# Nanobody variants against a BrnT family toxin

Target, a BrnT family toxin: MRITEIIWKERVVEKIAGKHGVSVAEVEEALLSSPVVRKMVKGRVHGEDLYAALAQISSGRYLIVFFINKKRGMALPISARDMDRAERNYYGGHK

Starting nanobody (both chains numbered sequentially): QVQLVESGGGMVQPGGSLRLSCAASGFTVYDNAMSWVRRAPGKGPEWVSTIYANDGLTSYAESVEGRFTISRDNAKNTLYLQMNSLKPEDTALYYCAKATIRFFGFKPEYWGQGTQVTVSS

Backbone model:
């Protein structure tokens, strides 16, 4: 999957900044780089598909971004935070 | 302080319906992933359904797909589980949970005391 455009909802921008200290610029760097991307598969998901992107950005920060695939390379983030340990291990094995 | 209070459980015959409610305080349901988890007698916890933050995407365990519907009322800060076509296998203590979405499943952070659902003829 290749992401070329990012659609933001203001409430998500406020949430990731407030809860996780993650900026729009950091999420955009993560998604527009070469992230490790996986479709989330916990039961059956109804509606547009949910994905996770794992990336280490240029500052060295390890980010996970949860987003909806809006087709045509467009992503709609719904959350972003630092990776936990298991996520970092997965990322290291697949980057 | 985070608090979750489940209600709406009860006894019902197979094929019946129940609607569970979960009143949340101390956080906004809309901004969080919210899940229903159940625990049948003698078994560990089983994930039932999740409604995702903001956009409200939903996911369901295969065992309940097509029979259960998760929803929320953001104005009341309340999560719901509509359970139709109930089976004896659905007998369990049902918990509402605030969870962190993980790459590998969900991690419940907070949950209530549960509401009992009993399906028997």
């Amino acid at each position: 999957m290749r992401i070329t455009e990012i659609i933001w909802k203001e409430r998500v921008v406020e949430k990731i900044a407030g809860k996780h200290g993650v900026s729009v610029a950091e999420v955009e760097e993560a998604l527009l780089s070469s992230p490790v991307v996986r479709k989330m598969v916990k039961g059956r998901v109804h509606g547009e598909d949910l994905y996770a992107a794992l990336a280490q950005i240029s500052s060295g920060r390890y980010l996970i971004v949860f987003f909806i695939n809006k087709k045509r390379g467009m992503a709609l983030p719904i959350s972003a935070r630092d990776m936990d340990r298991a996520e970092r291990n997965y990322y290291g094995g697949h980057k | 302080q985070v608090q979750l209070v489940e209600s709406g459980g009860g006894m019902v015959q197979p094929g019946g319906s129940l609607r569970l409610s979960c009143a949340a305080s101390g956080f906004t349901v809309y901004d969080n992933a919210m899940s229903w988890v159940r625990r049948a007698p003698g078994k560990g916890p089983e994930w039932v359904s999740t409604i995702y933050a903001n956009d409200g995407l939903t996911s369901y365990a295969e065992s309940v797909e097509g029979r259960f519907t998760i929803s929320r009322d953001n104005a009341k800060n309340t999560l719901y589980l509509q359970m139709n076509s109930l089976k004896p296998e659905d007998t369990a203590l049902y918990y509402c949970a605030k969870a962190t979405i993980r790459f590998f499943g969900f991690k419940p952070e907070y949950w209530g005391q549960g509401t009992q659902v009993t399906v028997s003829s």

All structures and outcomes here were computed, not measured in an experiment.

## 1. p.Phe103Leu

In the binder's CDR3, Phe103 touched target Arg38, Ala52, Leu54, Ile64, Glu87 and Tyr90. According to the prediction, the p.Phe103Leu variant bound better than the starting design, and it became the template for further changes.

Leucine kept the contacts with target Arg38, Leu54, Glu87 and Tyr90, including a backbone hydrogen bond to Glu87. The smaller hydrophobe may have fitted more comfortably, though the contacts alone did not explain the gain.

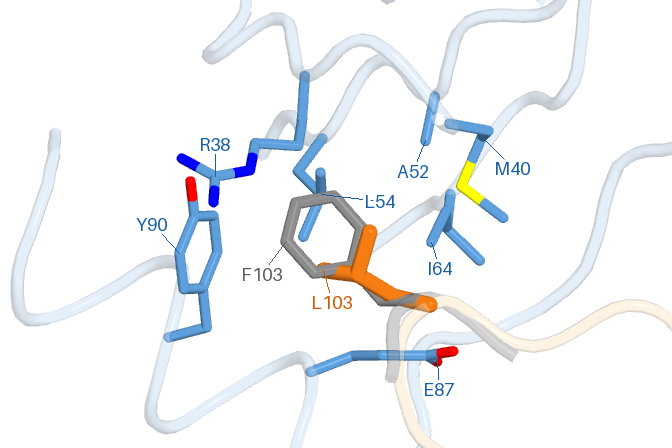
The p.Phe103Leu change (old side chain gray, new orange) among target Arg38, Leu54, Glu87 and Tyr90 (blue). Each close-up shows one of several predicted models, with close polar atoms joined by dashes; the text goes by what most predictions agree on, which may be fewer bonds.

## 2. p.Leu57Ser/p.Leu103Tyr

Binder Leu57, in CDR2, lay against target Glu48 and Leu50, while Leu103 held the contacts just described. The double mutant was expected to bind far less avidly than the template.

It could not be placed reliably on the target. Lost hydrophobic contact at 57 or crowding at 103 could have been responsible.

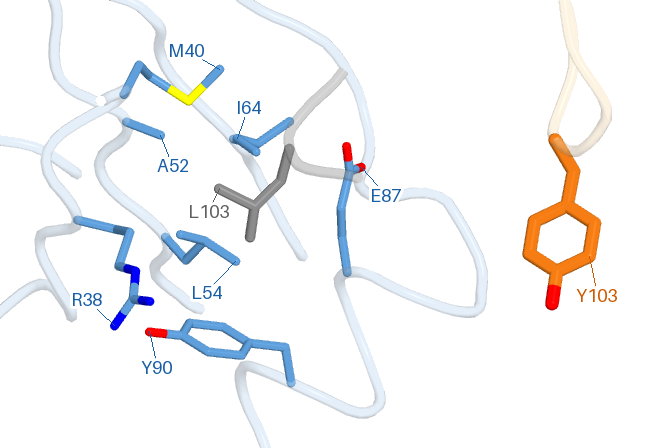
The p.Leu103Tyr change, overlaid on the earlier pose, with target Arg38, Leu54 and Tyr90.

## 3. p.Phe106His

Phe106 in CDR3 only grazed target Lys42. My guess from the modelling was that p.Phe106His left binding about unchanged, so the template stayed.

Histidine made fuller contact with that lysine, and binder Glu62 gained a salt bridge to target Arg44, without evident benefit.

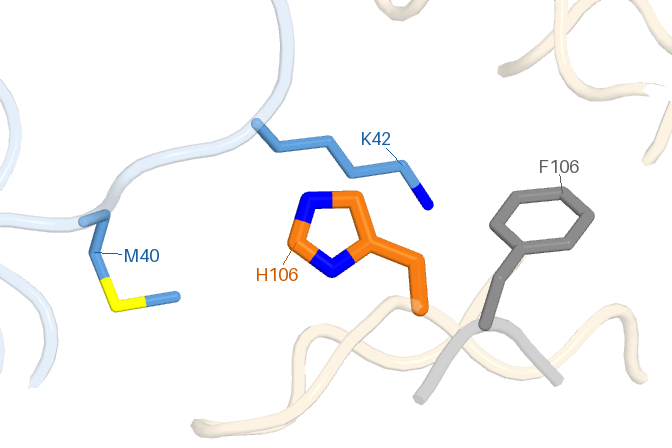
The p.Phe106His change beside target Met40 and Lys42.

## 4. p.Arg102Glu

Arg102 in CDR3 formed a salt bridge with target Asp84 but sat near the like-charged target Arg81. The model said p.Arg102Glu greatly weakened the interface, and it was dropped.

No dependable bound structure emerged. Repulsion from target Asp84 and Glu87 plausibly outweighed any attraction to Arg81.

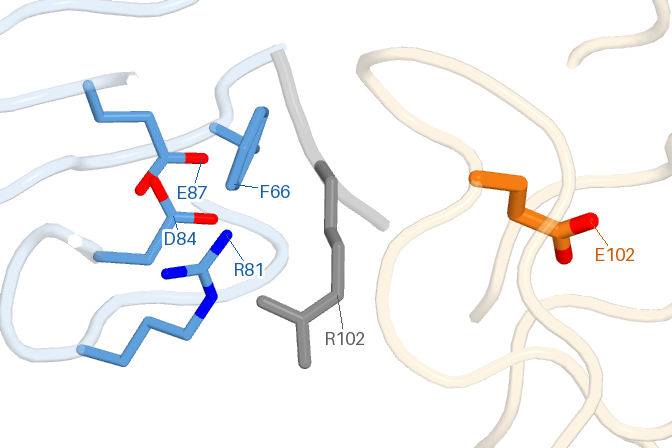
The p.Arg102Glu change, overlaid on the earlier pose, with target Arg81, Asp84 and Glu87.

## 5. p.Asp55Val

Asp55 in CDR2 made a salt bridge to target Lys9 and touched Ile68, but lay close to the target's acidic Glu48. Here was the call for p.Asp55Val: predicted binding was up, and the change joined the template.

Valine rested against target Ile68 and Ile78, and binder Asn54 gained a backbone hydrogen bond to target Lys9. Hydrophobic contact and relief from repulsion probably more than repaid the lost salt bridge.

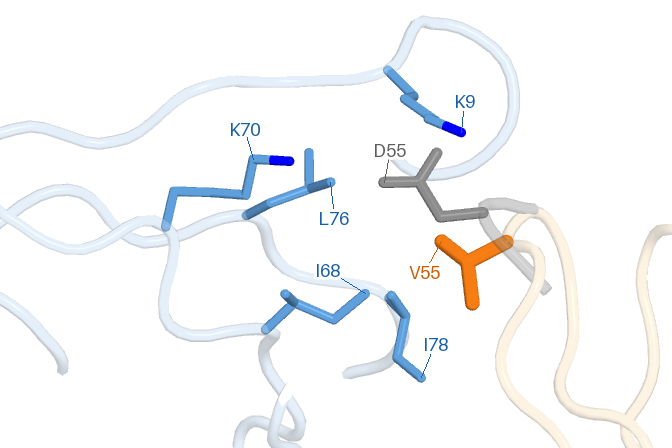
The p.Asp55Val change with target Lys9, Ile68 and Ile78.

## 6. p.Leu103Thr

Binder Leu103 was nestled among target Arg38, Leu54, Glu87 and Tyr90. According to the prediction, the p.Leu103Thr variant bound far worse than the template.

Threonine added a hydrogen bond to target Glu87 but lost the other partners. This pocket apparently needed nonpolar reach that a short, polar side chain could not supply.

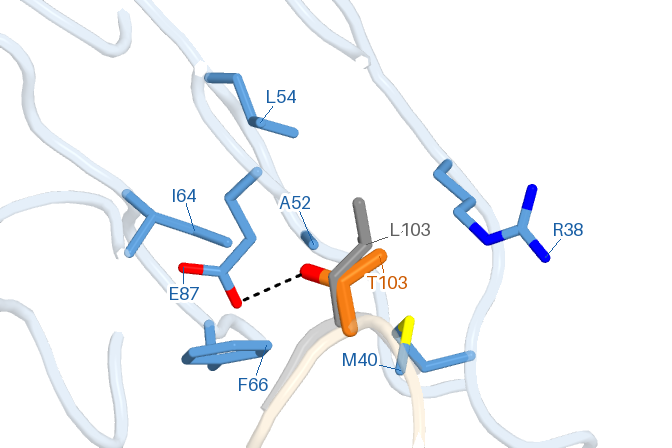
The p.Leu103Thr change with target Arg38, Leu54 and Glu87.

## 7. p.Ile101Leu

Ile101 in CDR3 leaned on target Phe66, with a backbone hydrogen bond to target Arg81. The p.Ile101Leu mutant was expected to bind much as the template did, and was not kept.

Both interactions survived, suggesting that either branching pattern suited this spot.

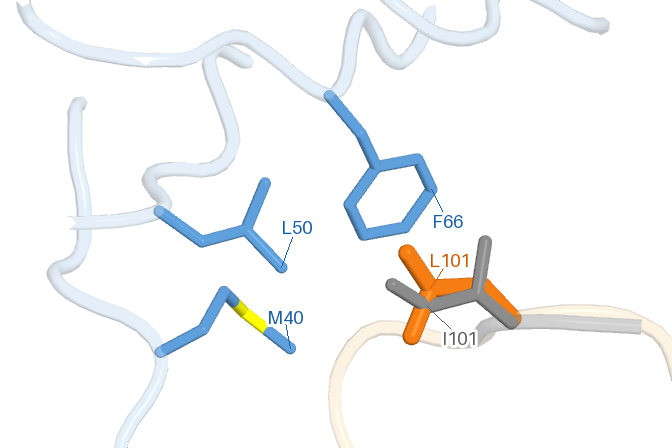
The p.Ile101Leu change near target Met40, Leu50 and Phe66.

## 8. p.Leu57Tyr

In the current template, binder Leu57 contacted target Val45, Gly47 and Leu50. My reading of the prediction was that p.Leu57Tyr weakened binding, so leucine stayed.

Tyrosine still touched target Val45 and Leu50 and hydrogen-bonded to the Met40 backbone, but lost Gly47. The rigid ring perhaps fitted this surface less well.

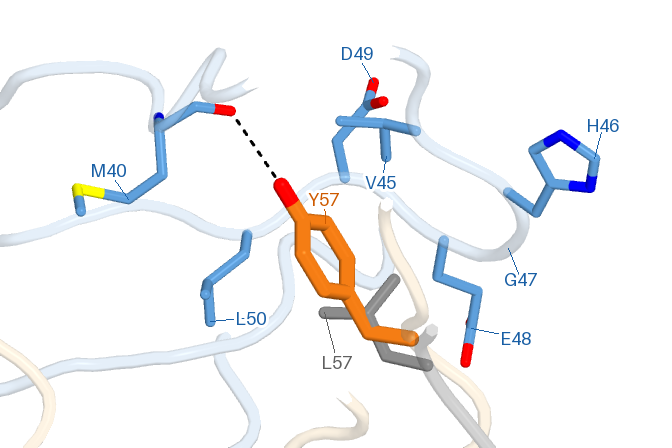
The p.Leu57Tyr change with target Met40, Val45, Gly47 and Leu50.

## 9. p.Thr28Gln/p.Leu103Asn

Thr28 in CDR1 scarcely reached target Arg11, whereas binder Leu103 occupied the pocket by target Leu54 and Tyr90. The model said this pair weakened the interface severely compared with the template.

The binding mode was too uncertain to interpret. Given design 6, I suspected the polar residue at 103, though neither change was tested alone.

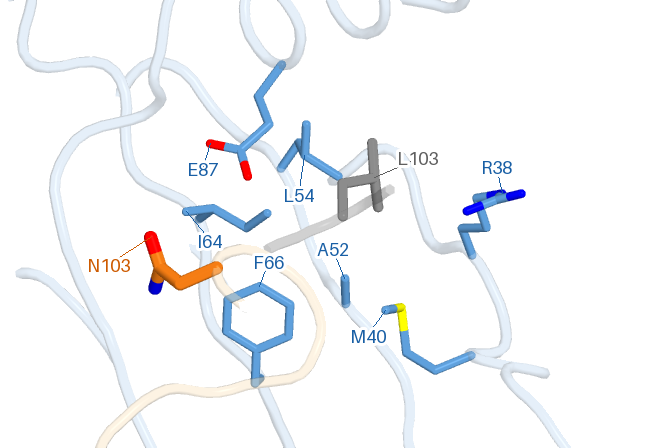
The p.Leu103Asn change, overlaid on the earlier pose, with target Arg38, Leu54 and Glu87.

## 10. p.Thr28Tyr/p.Ser59Gln

Binder Thr28 brushed target Arg11, and Ser59 in CDR2 touched target Val45. The computed call for this pair was that binding stayed flat, so neither was kept.

Tyr28 remained marginal, while Gln59 contacted target Val41 instead. Both positions seemed tolerant, although opposing effects could have cancelled.

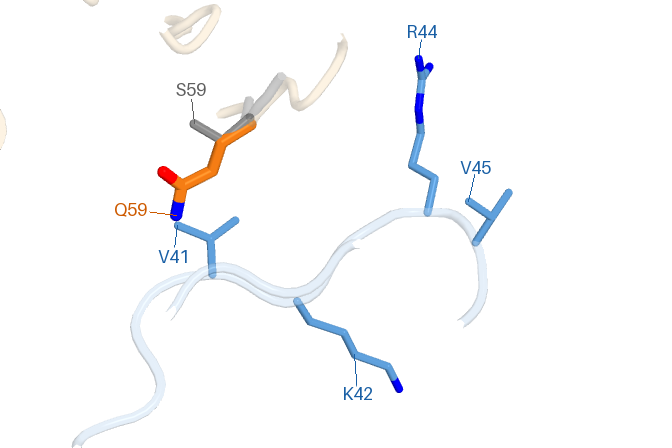
The p.Ser59Gln change near target Val41 and Val45.

## 11. p.Thr58Ile

Thr58 in CDR2 shared a backbone-to-backbone hydrogen bond with target His46. According to the prediction, the p.Thr58Ile variant bound about as well as the template, which was retained.

The bond persisted, presumably because it needed no particular side chain.

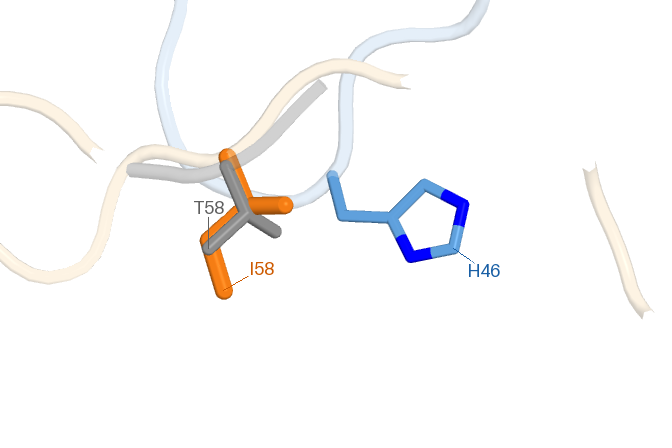
The p.Thr58Ile change beside target His46.

## 12. p.Asn54Glu/p.Val55Ile

Asn54 in CDR2 hydrogen-bonded to target Lys9 and Lys15 and touched Val12, while binder Val55 met target Ile68 and Ile78. The double mutant was expected to bind less avidly than the template.

Glu54 traded those contacts for a salt bridge with target Arg11, and binder Ile55 and Ile101 both gained target Leu50. However, binder Tyr30, Tyr52 and Phe104 lost contact with target Arg11, Leu50 and Ala86, respectively. The larger side chains may have shifted the interface, but their effects could not be separated.

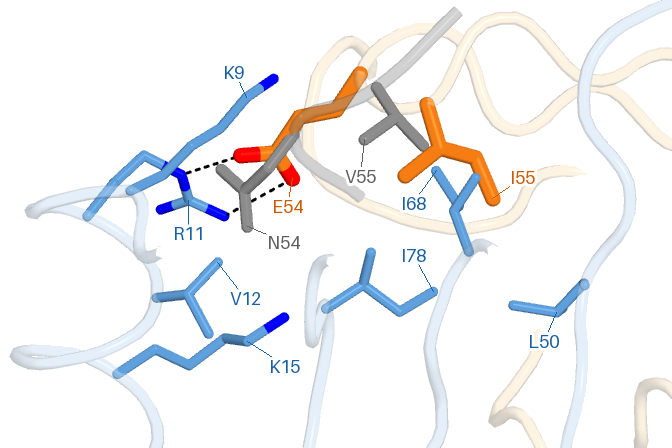
The p.Asn54Glu/p.Val55Ile changes with target Lys9, Arg11, Lys15, Leu50, Ile68 and Ile78.

## 13. p.Arg102Trp

Binder Arg102 still paired with target Asp84, close to target Arg81. My guess, going by the model, was that p.Arg102Trp left binding essentially unchanged, so arginine stayed.

Tryptophan lay against target Glu87, and binder Lys107 took over the salt bridge to Asp84, possibly compensating.

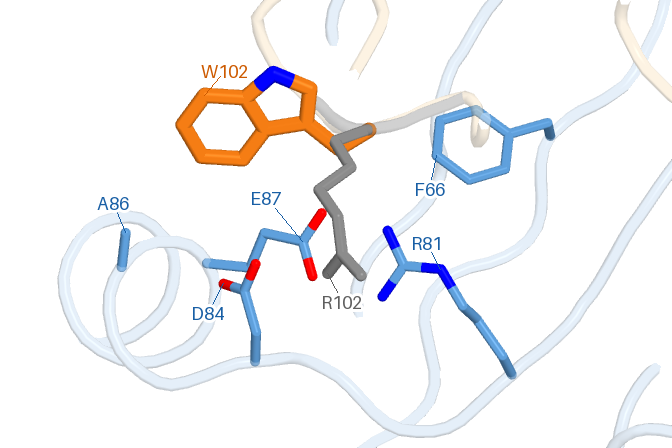
The p.Arg102Trp change with target Arg81, Asp84 and Glu87.

## 14. p.Arg102Ser

Here serine replaced the same arginine, removing its link to target Asp84. The model said p.Arg102Ser left the interface about as strong, and the template stood.

Serine only skimmed the target, binder Lys107 again paired with Asp84, and binder Phe104 gained target Glu87. With large and small neutral residues both tolerated, design 4 probably suffered from the added negative charge.

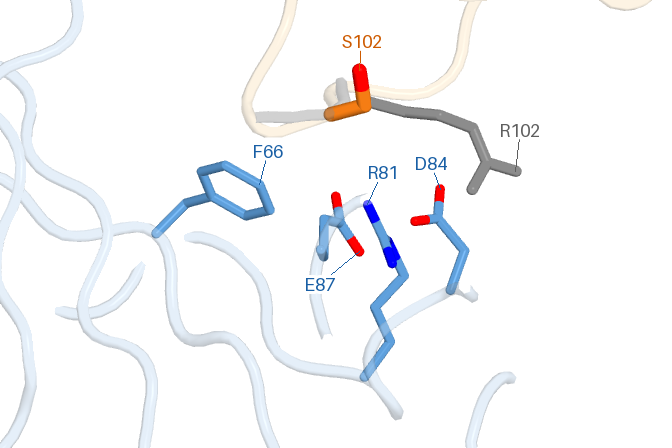
The p.Arg102Ser change with target Phe66, Arg81, Asp84 and Glu87.

## 15. p.Ala53Pro/p.Thr100Glu

Ala53 in CDR2 made only glancing contact with target Lys15 and Ile78, as did Thr100 in CDR3 with target Arg81. Here was the call for the pair: predicted binding was up, and both entered the template.

Pro53 and binder Ile101 now pressed against target Ile78, and Glu100 formed a salt bridge with target Lys19, which lay near the binder's like-charged Lys98. Closer packing, better charge balance or both may have helped.

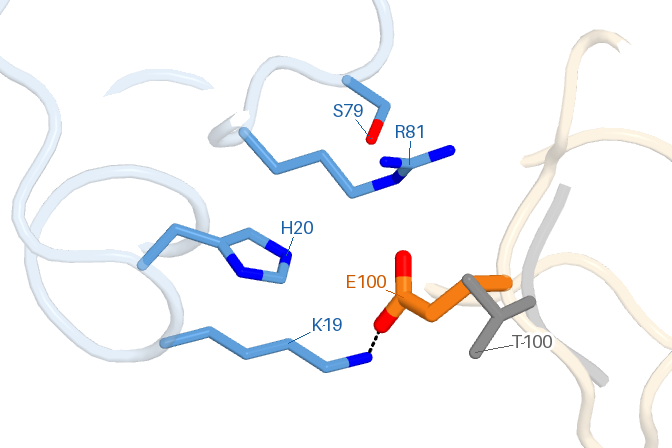
The p.Thr100Glu change with target Lys19, His20, Ser79 and Arg81.

## 16. p.Tyr52Phe

Tyr52 in CDR2 rested on target Val41 and Leu50. According to the prediction, the p.Tyr52Phe variant bound much like the new template, and it was not kept.

Phenylalanine held both contacts and added target Ile78, which binder Ile101 lost amid other CDR3 contact shifts. The hydroxyl appeared dispensable.

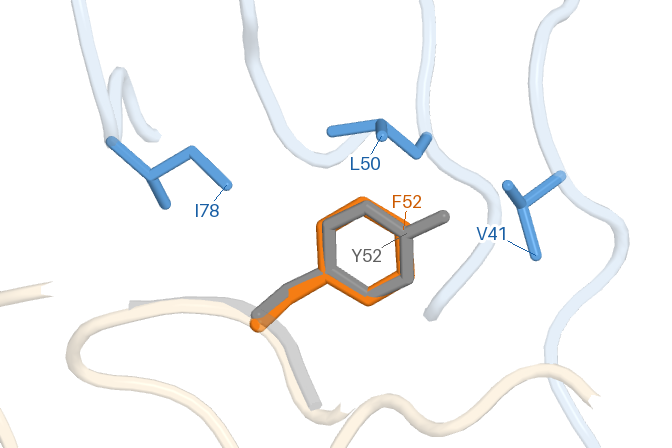
The p.Tyr52Phe change with target Val41, Leu50 and Ile78.

## What the predictions favored

Design 15, carrying p.Ala53Pro/p.Asp55Val/p.Thr100Glu/p.Phe103Leu, was the best overall and was predicted to bind far better than the start.

Its sequence: QVQLVESGGGMVQPGGSLRLSCAASGFTVYDNAMSWVRRAPGKGPEWVSTIYPNVGLTSYAESVEGRFTISRDNAKNTLYLQMNSLKPEDTALYYCAKAEIRLFGFKPEYWGQGTQVTVSS

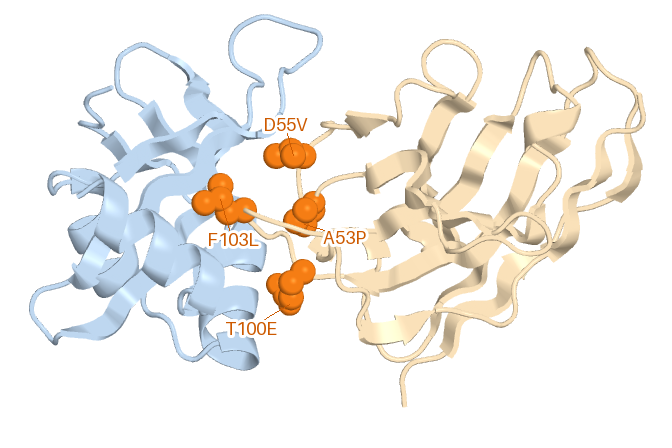
The final complex, with the target pale blue, the binder pale orange and side chains that differ from the start as orange spheres.

CDR2 and CDR3 carried most of the modelled interface. The predictions favored aliphatic side chains: leucine at binder position 103 against target Leu54 and Tyr90, valine at 55 against target Ile68 and Ile78, leucine at 57 against target Leu50, and isoleucine or leucine at 101 against target Phe66. They also favored proline at 53 together with glutamate at 100, facing target Lys19. The best design retained the hydrogen-bonding Asn54, and either tyrosine or phenylalanine served at 52.

Binder positions 28, 58, 59 and 106 each tolerated a substitution, and 102 accepted positive or neutral residues. The predictions disfavored small polar residues at 103, glutamate at 102, tyrosine at 57, and glutamate at 54 combined with isoleucine at 55. A new hydrogen bond or salt bridge tended not to pay when existing packing was lost with it.